# Side-chain swaps in a minibinder for a DUF86 domain-containing protein

A glutamate bordering a nonpolar patch marks the largely helical binding site on the target, a bacterial DUF86 domain-containing protein.

Target sequence: MEDADVVVAGRLRLLAEYVDELRNYREQAISFRVYLENKVLRRAVERTLQISAEACLDIGRQLIALEGFRYPQDNKDVFQVLREEGVIPKKLLPALIDMARFRNLVVHDYAKIDDAKVYTILKKNLRSFDTYAEAVVDYLTQSTEKPGEEPGSPDDE

Starting 86-residue minibinder: SEEEFEELLEELAIMVAEGKSREEIEEVLEKILEFLRQFVENAFFAFVDARIRKNGKEYEVRIVLFYSREKDKLYIISASKKLISQ

In silico complex, binder last:
Amino acid sequence: MEDADVVVAGRLRLLAEYVDELRNYREQAISFRVYLENKVLRRAVERTLQISAEACLDIGRQLIALEGFRYPQDNKDVFQVLREEGVIPKKLLPALIDMARFRNLVVHDYAKIDDAKVYTILKKNLRSFDTYAEAVVDYLTQSTEKPGEEPGSPDDE
Amino acid sequence: SEEEFEELLEELAIMVAEGKSREEIEEVLEKILEFLRQFVENAFFAFVDARIRKNGKEYEVRIVLFYSREKDKLYIISASKKLISQ
């Protein structure tokens, strides 16, 4: 396996790309009526939110495995473990749990997707993804930020 | 310009291959930060993978950088070198 920090960073880059796509869709969804009437946009938003949530879960599971944290019992518990270990702030947890629920809904019961809730996430909650990414990066870099120490030691012989 | 940014990343890769400390690379990091500050709206990842020859040895240098616009902070997620050949 490649350096675990690099693997996690690759997933974070994918998440950032997905969130940029969602911001583009946000610009197209100028109102809830426009969003509801544009079936192609709705499918794009739903799918892109789904894979964004999956990326967050994948990042979380990779960190849990890397650090040897307690094994999560389900998808939303992934974020609980990260909170317990101080990787993410408590205030971020509700948004991440909602994303895990949304991902589960899309995978298991797509006919029950609540368009108003999806639209709200698109218009108001995309920053939660950025905050998650920043929290993970902060965590990955904290052990190397001690005074007088090199970040990510580059050398061996 | 993109060319200027690429030159800064290459300079950073050479310094990592040379084993320079965080303090020694600070000026290059500040220039990278200034560039990213101007153009990045939200967040940006840079993955650098370079082959650098030093003291008759060849190294593969891998660097991962992250810039957060919200925090206005440049992170070094990973910086490493690996001896490939002598």
């Amino acid at each position: 396996m490649e350096d675990a920090d690099v693997v996690v960073a690759g997933r974070l880059r994918l998440l950032a790309e997905y969130v940029d796509e969602l911001r583009n869709y946000r610009e197209q969804a100028i109102s809830f009526r426009v969003y509801l009437e544009n079936k192609v946009l709705r499918r794009a938003v739903e799918r892109t939110l789904q894979i964004s949530a999956e990326a967050c879960l994948d990042i979380g599971r990779q960190l849990i495995a890397l650090e040897g944290f307690r094994y999560p019992q389900d998808n939303k518990d992934v974020f609980q473990v990260l909170r317990e270990e101080g990787v993410i702030p408590k205030k971020l947890l509700p948004a991440l749990i909602d994303m895990a629920r949304f991902r589960n809904l899309v995978v298991h019961d797509y006919a029950k997707i609540d368009d108003a809730k999806v639209y709200t996430i698109l218009k108001k909650n995309l920053r939660s993804f950025d905050t998650y990414a920043e929290a993970v990066v902060d965590y990955l870099t904290q052990s190397t930020e001690k005074p007088g120490e090199e970040p990510g030691s580059p050398d061996d012989e | 310009s993109e060319e200027e940014f690429e030159e800064l990343l290459e300079e950073l890769a050479i310094m990592v291959a040379e084993g320079k400390s965080r303090e020694e690379i600070e000026e290059v990091l500040e220039k990278i930060l200034e560039f990213l500050r101007q153009f990045v709206e939200n967040a940006f990842f840079a993955f650098v993978d370079a082959r650098i020859r030093k003291n008759g040895k060849e190294y593969e240098v891998r660097i991962v950088l992250f810039y957060s616009r919200e925090k206005d902070k440049l992170y070094i997620i990973s910086a490493s070198k690996k001896l490939i050949s002598q």

That glutamate, target E134, meets binder F66, S68 and K71, while the binder's strands cover target V6, A9, A16 and V137. All structures and binding outcomes here are computed, not measured. Each mutant is made from, and compared with, the best design so far, called the reference. Swaps always refer to the binder.

## 1. Y75R and S78F

The predicted verdict on Y75R with S78F is neutral, so the starting design remains the reference. On strand 3, Y75 lies against target V137, D138 and T141 and hydrogen-bonds to D138. Arginine keeps V137 and forms salt bridges with target E134 and D138, while F78 settles on target V6. The binder shifts, its F45 gaining target V137 and its I77 losing target A9. Gains and losses may cancel.

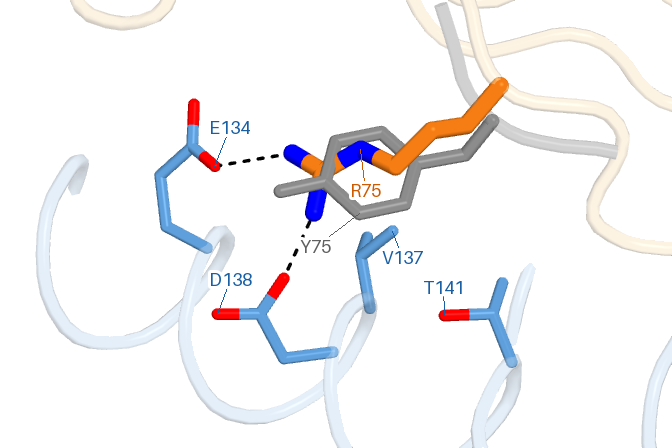
Y75R beside target E134, V137, D138 and T141, with the old side chain gray, the new one orange and target residues blue. Each close-up shows one of several predicted models, with close polar atoms joined by dashes; the text goes by what most predictions agree on, which may be fewer bonds.

## 2. F47L and F66W

Predicted engagement of the target wanes with F47L and F66W. In the reference, F47 on strand 1 covers target A9, G10 and R13, and F66 on strand 2 meets target E134 and V137. The mutant cannot be placed reliably. Leucine may cover too little, or tryptophan may need too much room.

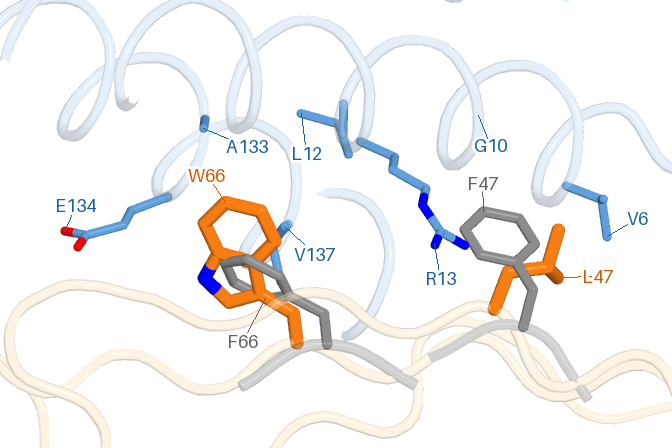
F66W and F47L with target G10, R13, E134 and V137.

## 3. S21Y and S68Y

The binder bearing S21Y and S68Y is predicted to underperform the reference. Loop residue S21 has no lasting target contact, whereas S68 on strand 2 hydrogen-bonds to target E134. Tyrosine's hydroxyl sits much farther out and might miss that partner, though the mutant's geometry is uncertain.

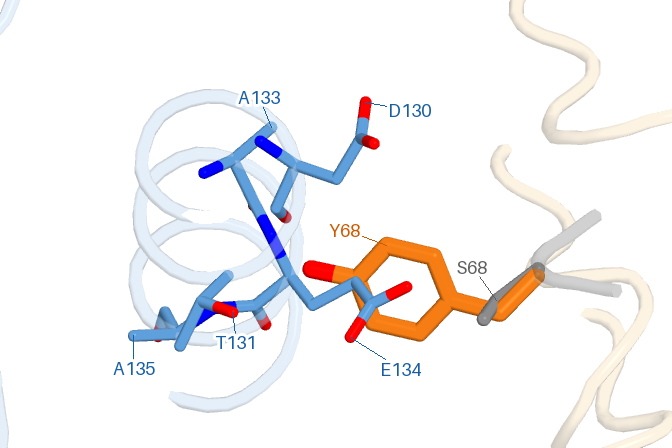
S68Y, laid onto the reference pose, near target D130, A133 and E134.

## 4. E70V and Y75H

Modelled binding after E70V and Y75H is weaker. Valine removes a loop charge close to the like charge of target E134, which alone might help. Histidine, however, is shorter than tyrosine and may not preserve Y75's packing or its hydrogen bond to target D138. No dependable pose emerges to check either idea.

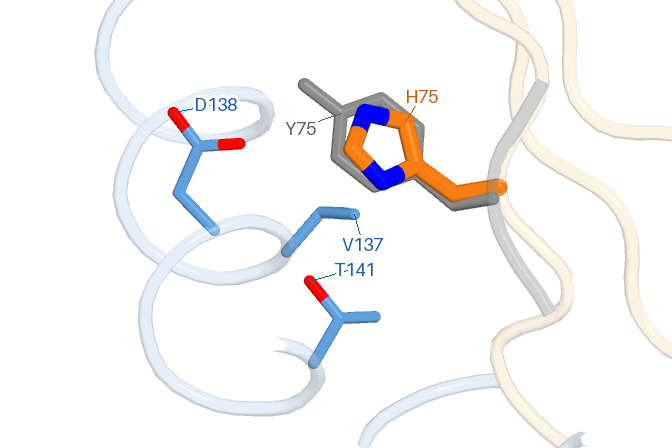
Y75H with target V137, D138 and T141.

## 5. S21D and R22H

S21D and R22H are predicted to make a looser binder than the reference. Neither S21 nor R22, on helix 2, touches the target consistently, and the mutant's placement is unresolved. The contacts do not explain this loss.

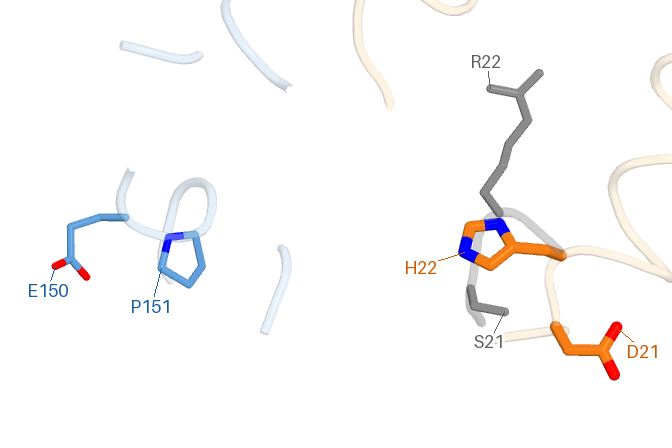
R22H and S21D with target E150 and P151.

## 6. I77V and A79G

For I77V with A79G, the computed verdict is a loss. On strand 3, I77 spans target A9 and V137, while A79 has no regular partner. Valine may underfill the nonpolar patch, or glycine may make the strand too flexible. Without a trustworthy pose, both remain inferences.

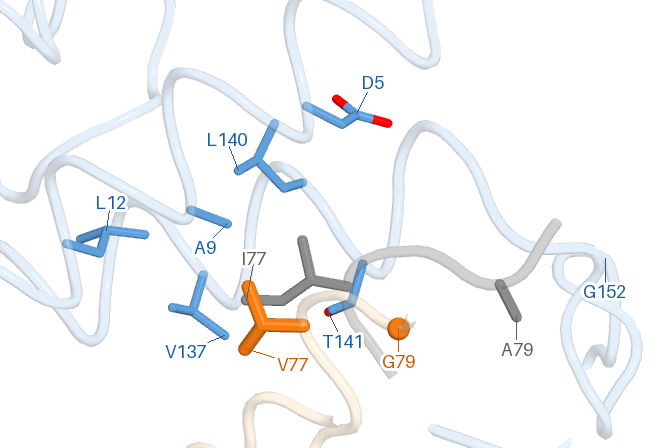
I77V and A79G near target A9, L12 and V137.

## 7. R22H and F45K

Modelled engagement declines in the R22H and F45K mutant, which finds no clear position on the target. F45 on strand 1 normally rests against target L12, R13 and A16, so lysine would trade a ring for a positive charge beside an arginine. That is plausibly costly, but R22H also appears in mutant 5 and could contribute.

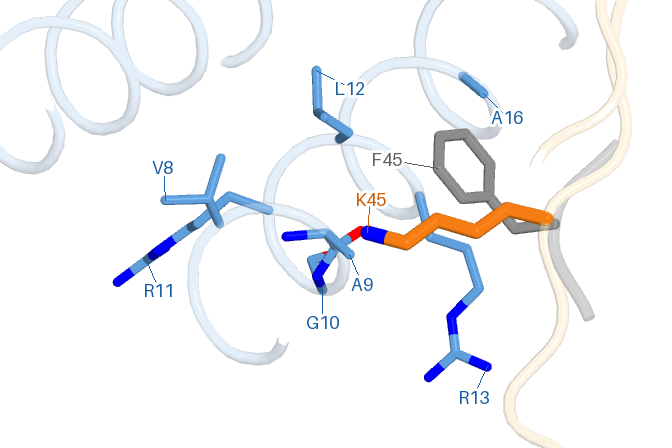
F45K, laid onto the reference pose, with target L12, R13 and A16.

## 8. S68N and E70D

With S68N and E70D, the binder falls short of the reference in prediction, and its docking is uncertain. Asparagine can donate a hydrogen bond but may fit against target E134 less well than serine. Aspartate shortens residue 70 while keeping its negative charge, so any repulsion from that glutamate could persist.

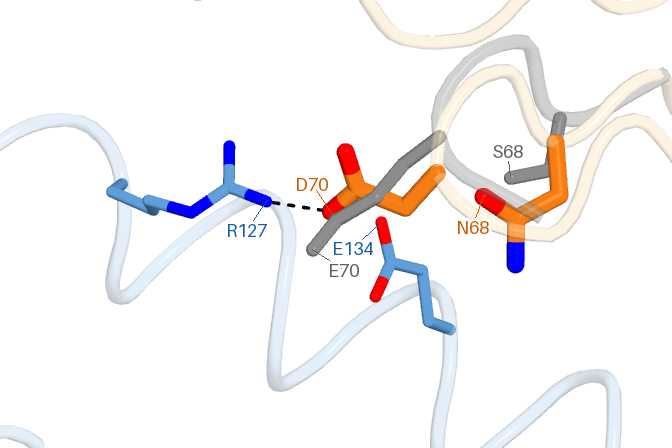
E70D and S68N with target R127 and E134.

## 9. F47N and S78K

Binding after F47N and S78K is expected to be weaker. S78 only grazes target D3 and V6, whereas F47 lies over target G10, where the absent side chain leaves room for a ring. Small, polar asparagine probably covers that spot poorly, although the mutant's contacts are unresolved and the lysine may also matter.

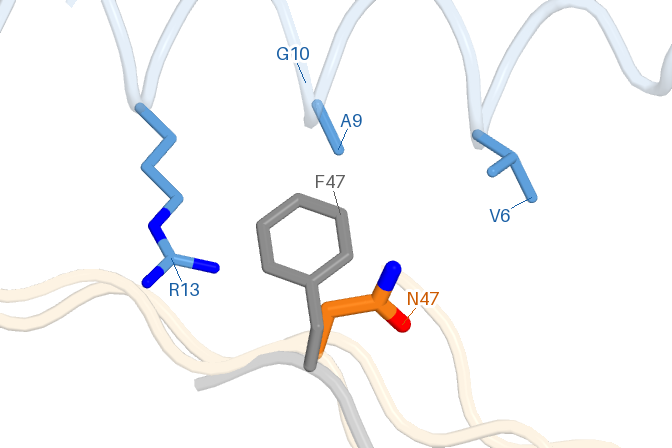
F47N with target V6, A9, G10 and R13.

## 10. F66L and S80I

F66L and S80I likely loosen binding, according to the prediction. S80 on strand 3 has no persistent target contact, while F66 presses against target E134 and V137. Leucine keeps the nonpolar character but lacks the broad, flat face that may suit this surface. The mutant yields no reliable complex.

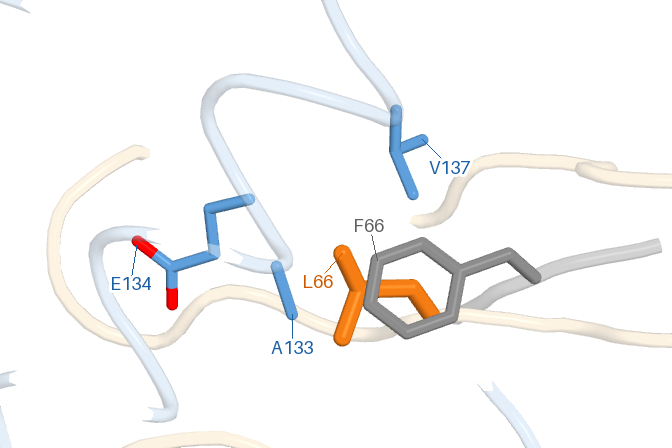
F66L with target A133, E134 and V137.

## 11. F66Y and K81M

F66Y with K81M registers as a predicted loss, again without a settled pose. Tyrosine adds a hydroxyl that may fit poorly near target V137, and methionine cannot keep the salt bridge from K81, on strand 3, to target D155. Either could be responsible.

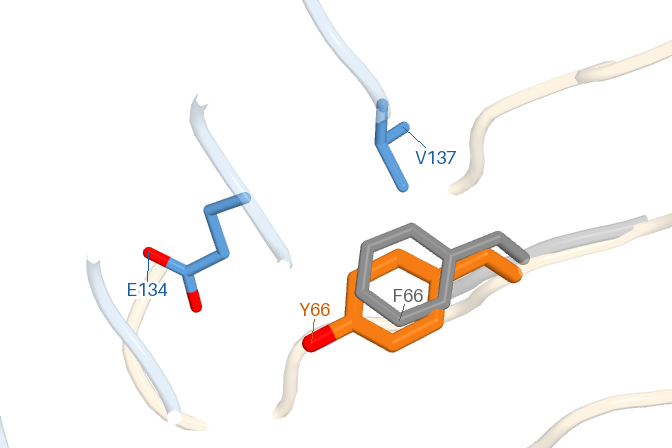
F66Y with target E134 and V137.

## 12. S21K and V64Y

Computed engagement drops with S21K and V64Y. S21 lies outside the steady interface, but V64 on strand 2 touches target V6. A bulky tyrosine might crowd this meeting of small side chains, though the mutant's placement is too uncertain to show it.

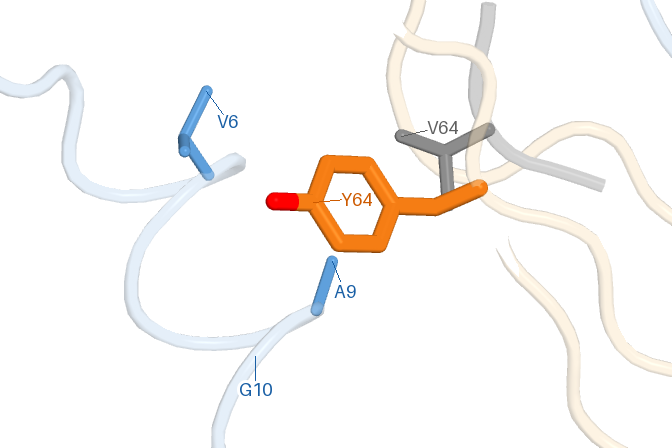
V64Y with target V6, A9 and G10.

## 13. A43L and K81R

The binder bearing A43L and K81R is predicted to outperform the reference by a wide margin, and replaces it. A43 on strand 1 has no stable contact, but leucine reaches target A16, D130 and E134. R81 retains the salt bridge to target D155 without lysine's packing, and binder E70 now leans on target R127. Leucine plausibly fills unused space between target helices, although the two swaps are not tested separately.

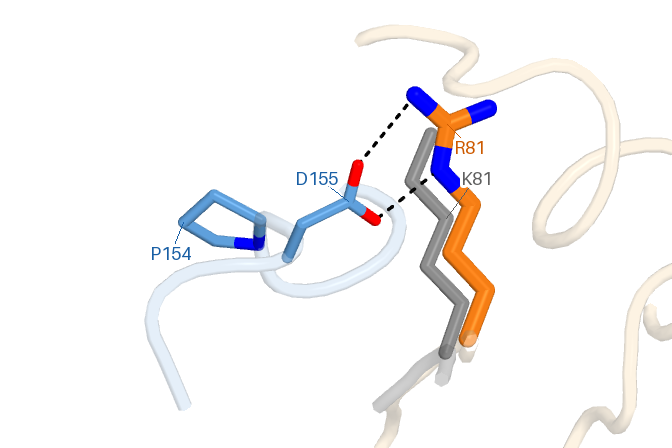
K81R with target P154 and D155.

## 14. R22N and L43N

Predicted binding after R22N and L43N is far weaker, so the reference keeps R22 and L43. N43 hydrogen-bonds to target E134 but gives up leucine's packing, and N22 loses faint contacts with target P147, G148 and E150. As the binder moves, its E70 leaves target R127 and nears the like charge of target E134. The new hydrogen bond seems a poor substitute for nonpolar bulk, though the swap at 22 may share the cost.

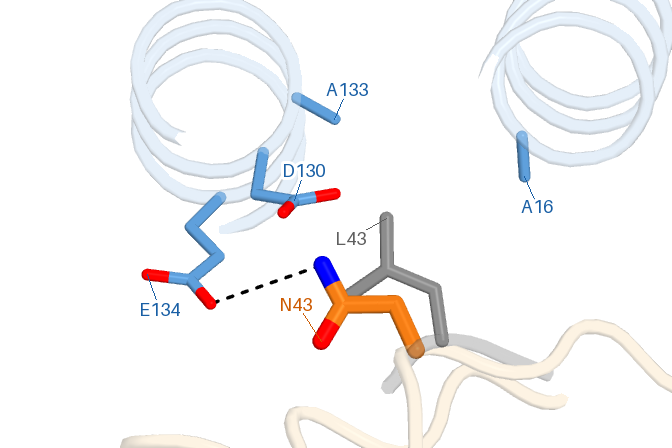
L43N with target A16, D130, A133 and E134.

## 15. E2S and S78H

E2S and S78H are expected to make a tighter binder, and this mutant becomes the reference. Binder position 2, on helix 1, has no steady contact before or after. Where S78 only brushes the target, H78 nestles against target D3, D5 and V6 and hydrogen-bonds to D5. The pose adjusts, and binder R62 gains a salt bridge to target E2. A ring that both packs and donates a hydrogen bond may suit this acidic edge, though an indirect effect of E2S remains possible.

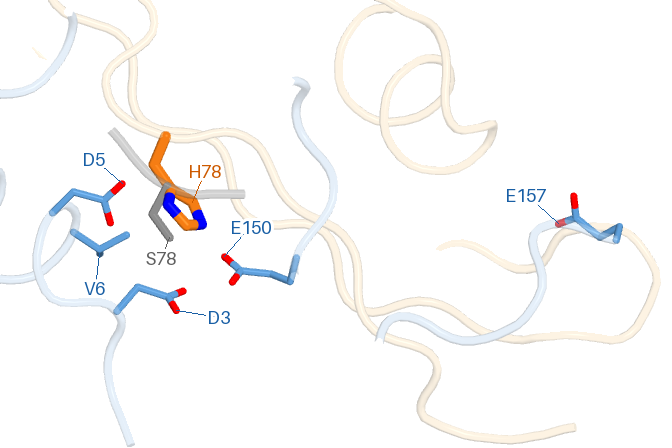
S78H with target D3, D5 and V6.

## 16. F45I and Y75L

The modelled verdict on F45I with Y75L is a loss, and neither swap is kept. I45 holds target R13 but loses L12 and A16. L75 retains only target V137, forfeiting T141 and the hydrogen bond to D138. In the shifted pose, binder L43 leaves target A16 and binder V64 leaves target V6. A new salt bridge from binder K73 to target D138 apparently cannot offset the thinner packing.

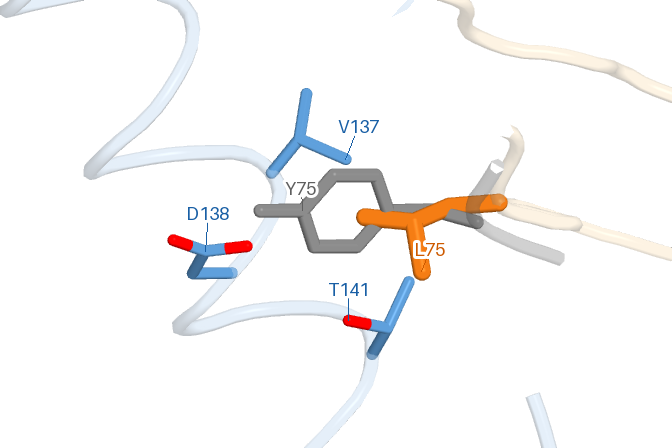
Y75L with target V137, D138 and T141.

## What the target wants from a binder

The best design is mutant 15, which carries E2S, A43L, S78H and K81R. It is predicted to bind far better than the start, through a confidently modelled interface.

Final sequence: SSEEFEELLEELAIMVAEGKSREEIEEVLEKILEFLRQFVENLFFAFVDARIRKNGKEYEVRIVLFYSREKDKLYIIHASRKLISQ

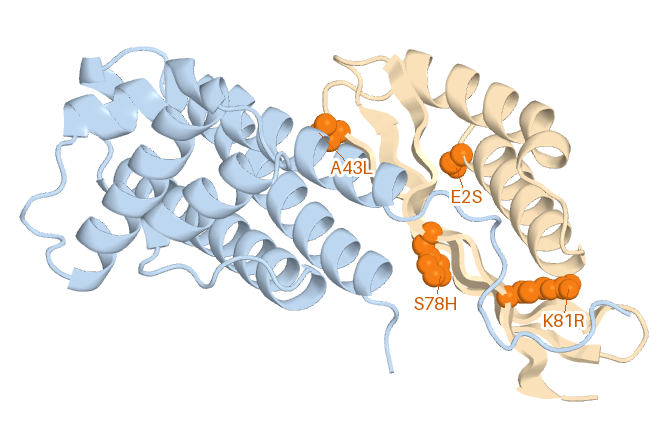
The final complex, with the target pale blue, the binder pale orange and side chains that differ from the start as orange spheres.

The predictions favor a broad nonpolar face on the binder's strands: leucine at 43 between target A16 and E134, phenylalanines at 45 and 47 around target R13, and phenylalanine at 66 against target V137. Aliphatic side chains at 64 and 77 complete it, over target V6 and A9 respectively.

Around that face, they favor partners for the target's acids: a small hydrogen-bond donor at 68 for target E134, histidine at 78 for target D5, and lysine at 71 and tyrosine at 75 for target D138. Arginine at 75 appears tolerated alongside S78F. In the final model, binder R62 pairs with target E2 and binder Y59 hydrogen-bonds to target E157, while binder R81's salt bridge is no longer among the steady contacts.

The predictions disfavor mutants that replace the interface phenylalanines, enlarge 64 or 68, trim 77, shorten 75 or make 43 polar. Because every mutant combines two swaps, these preferences for individual positions remain inferences.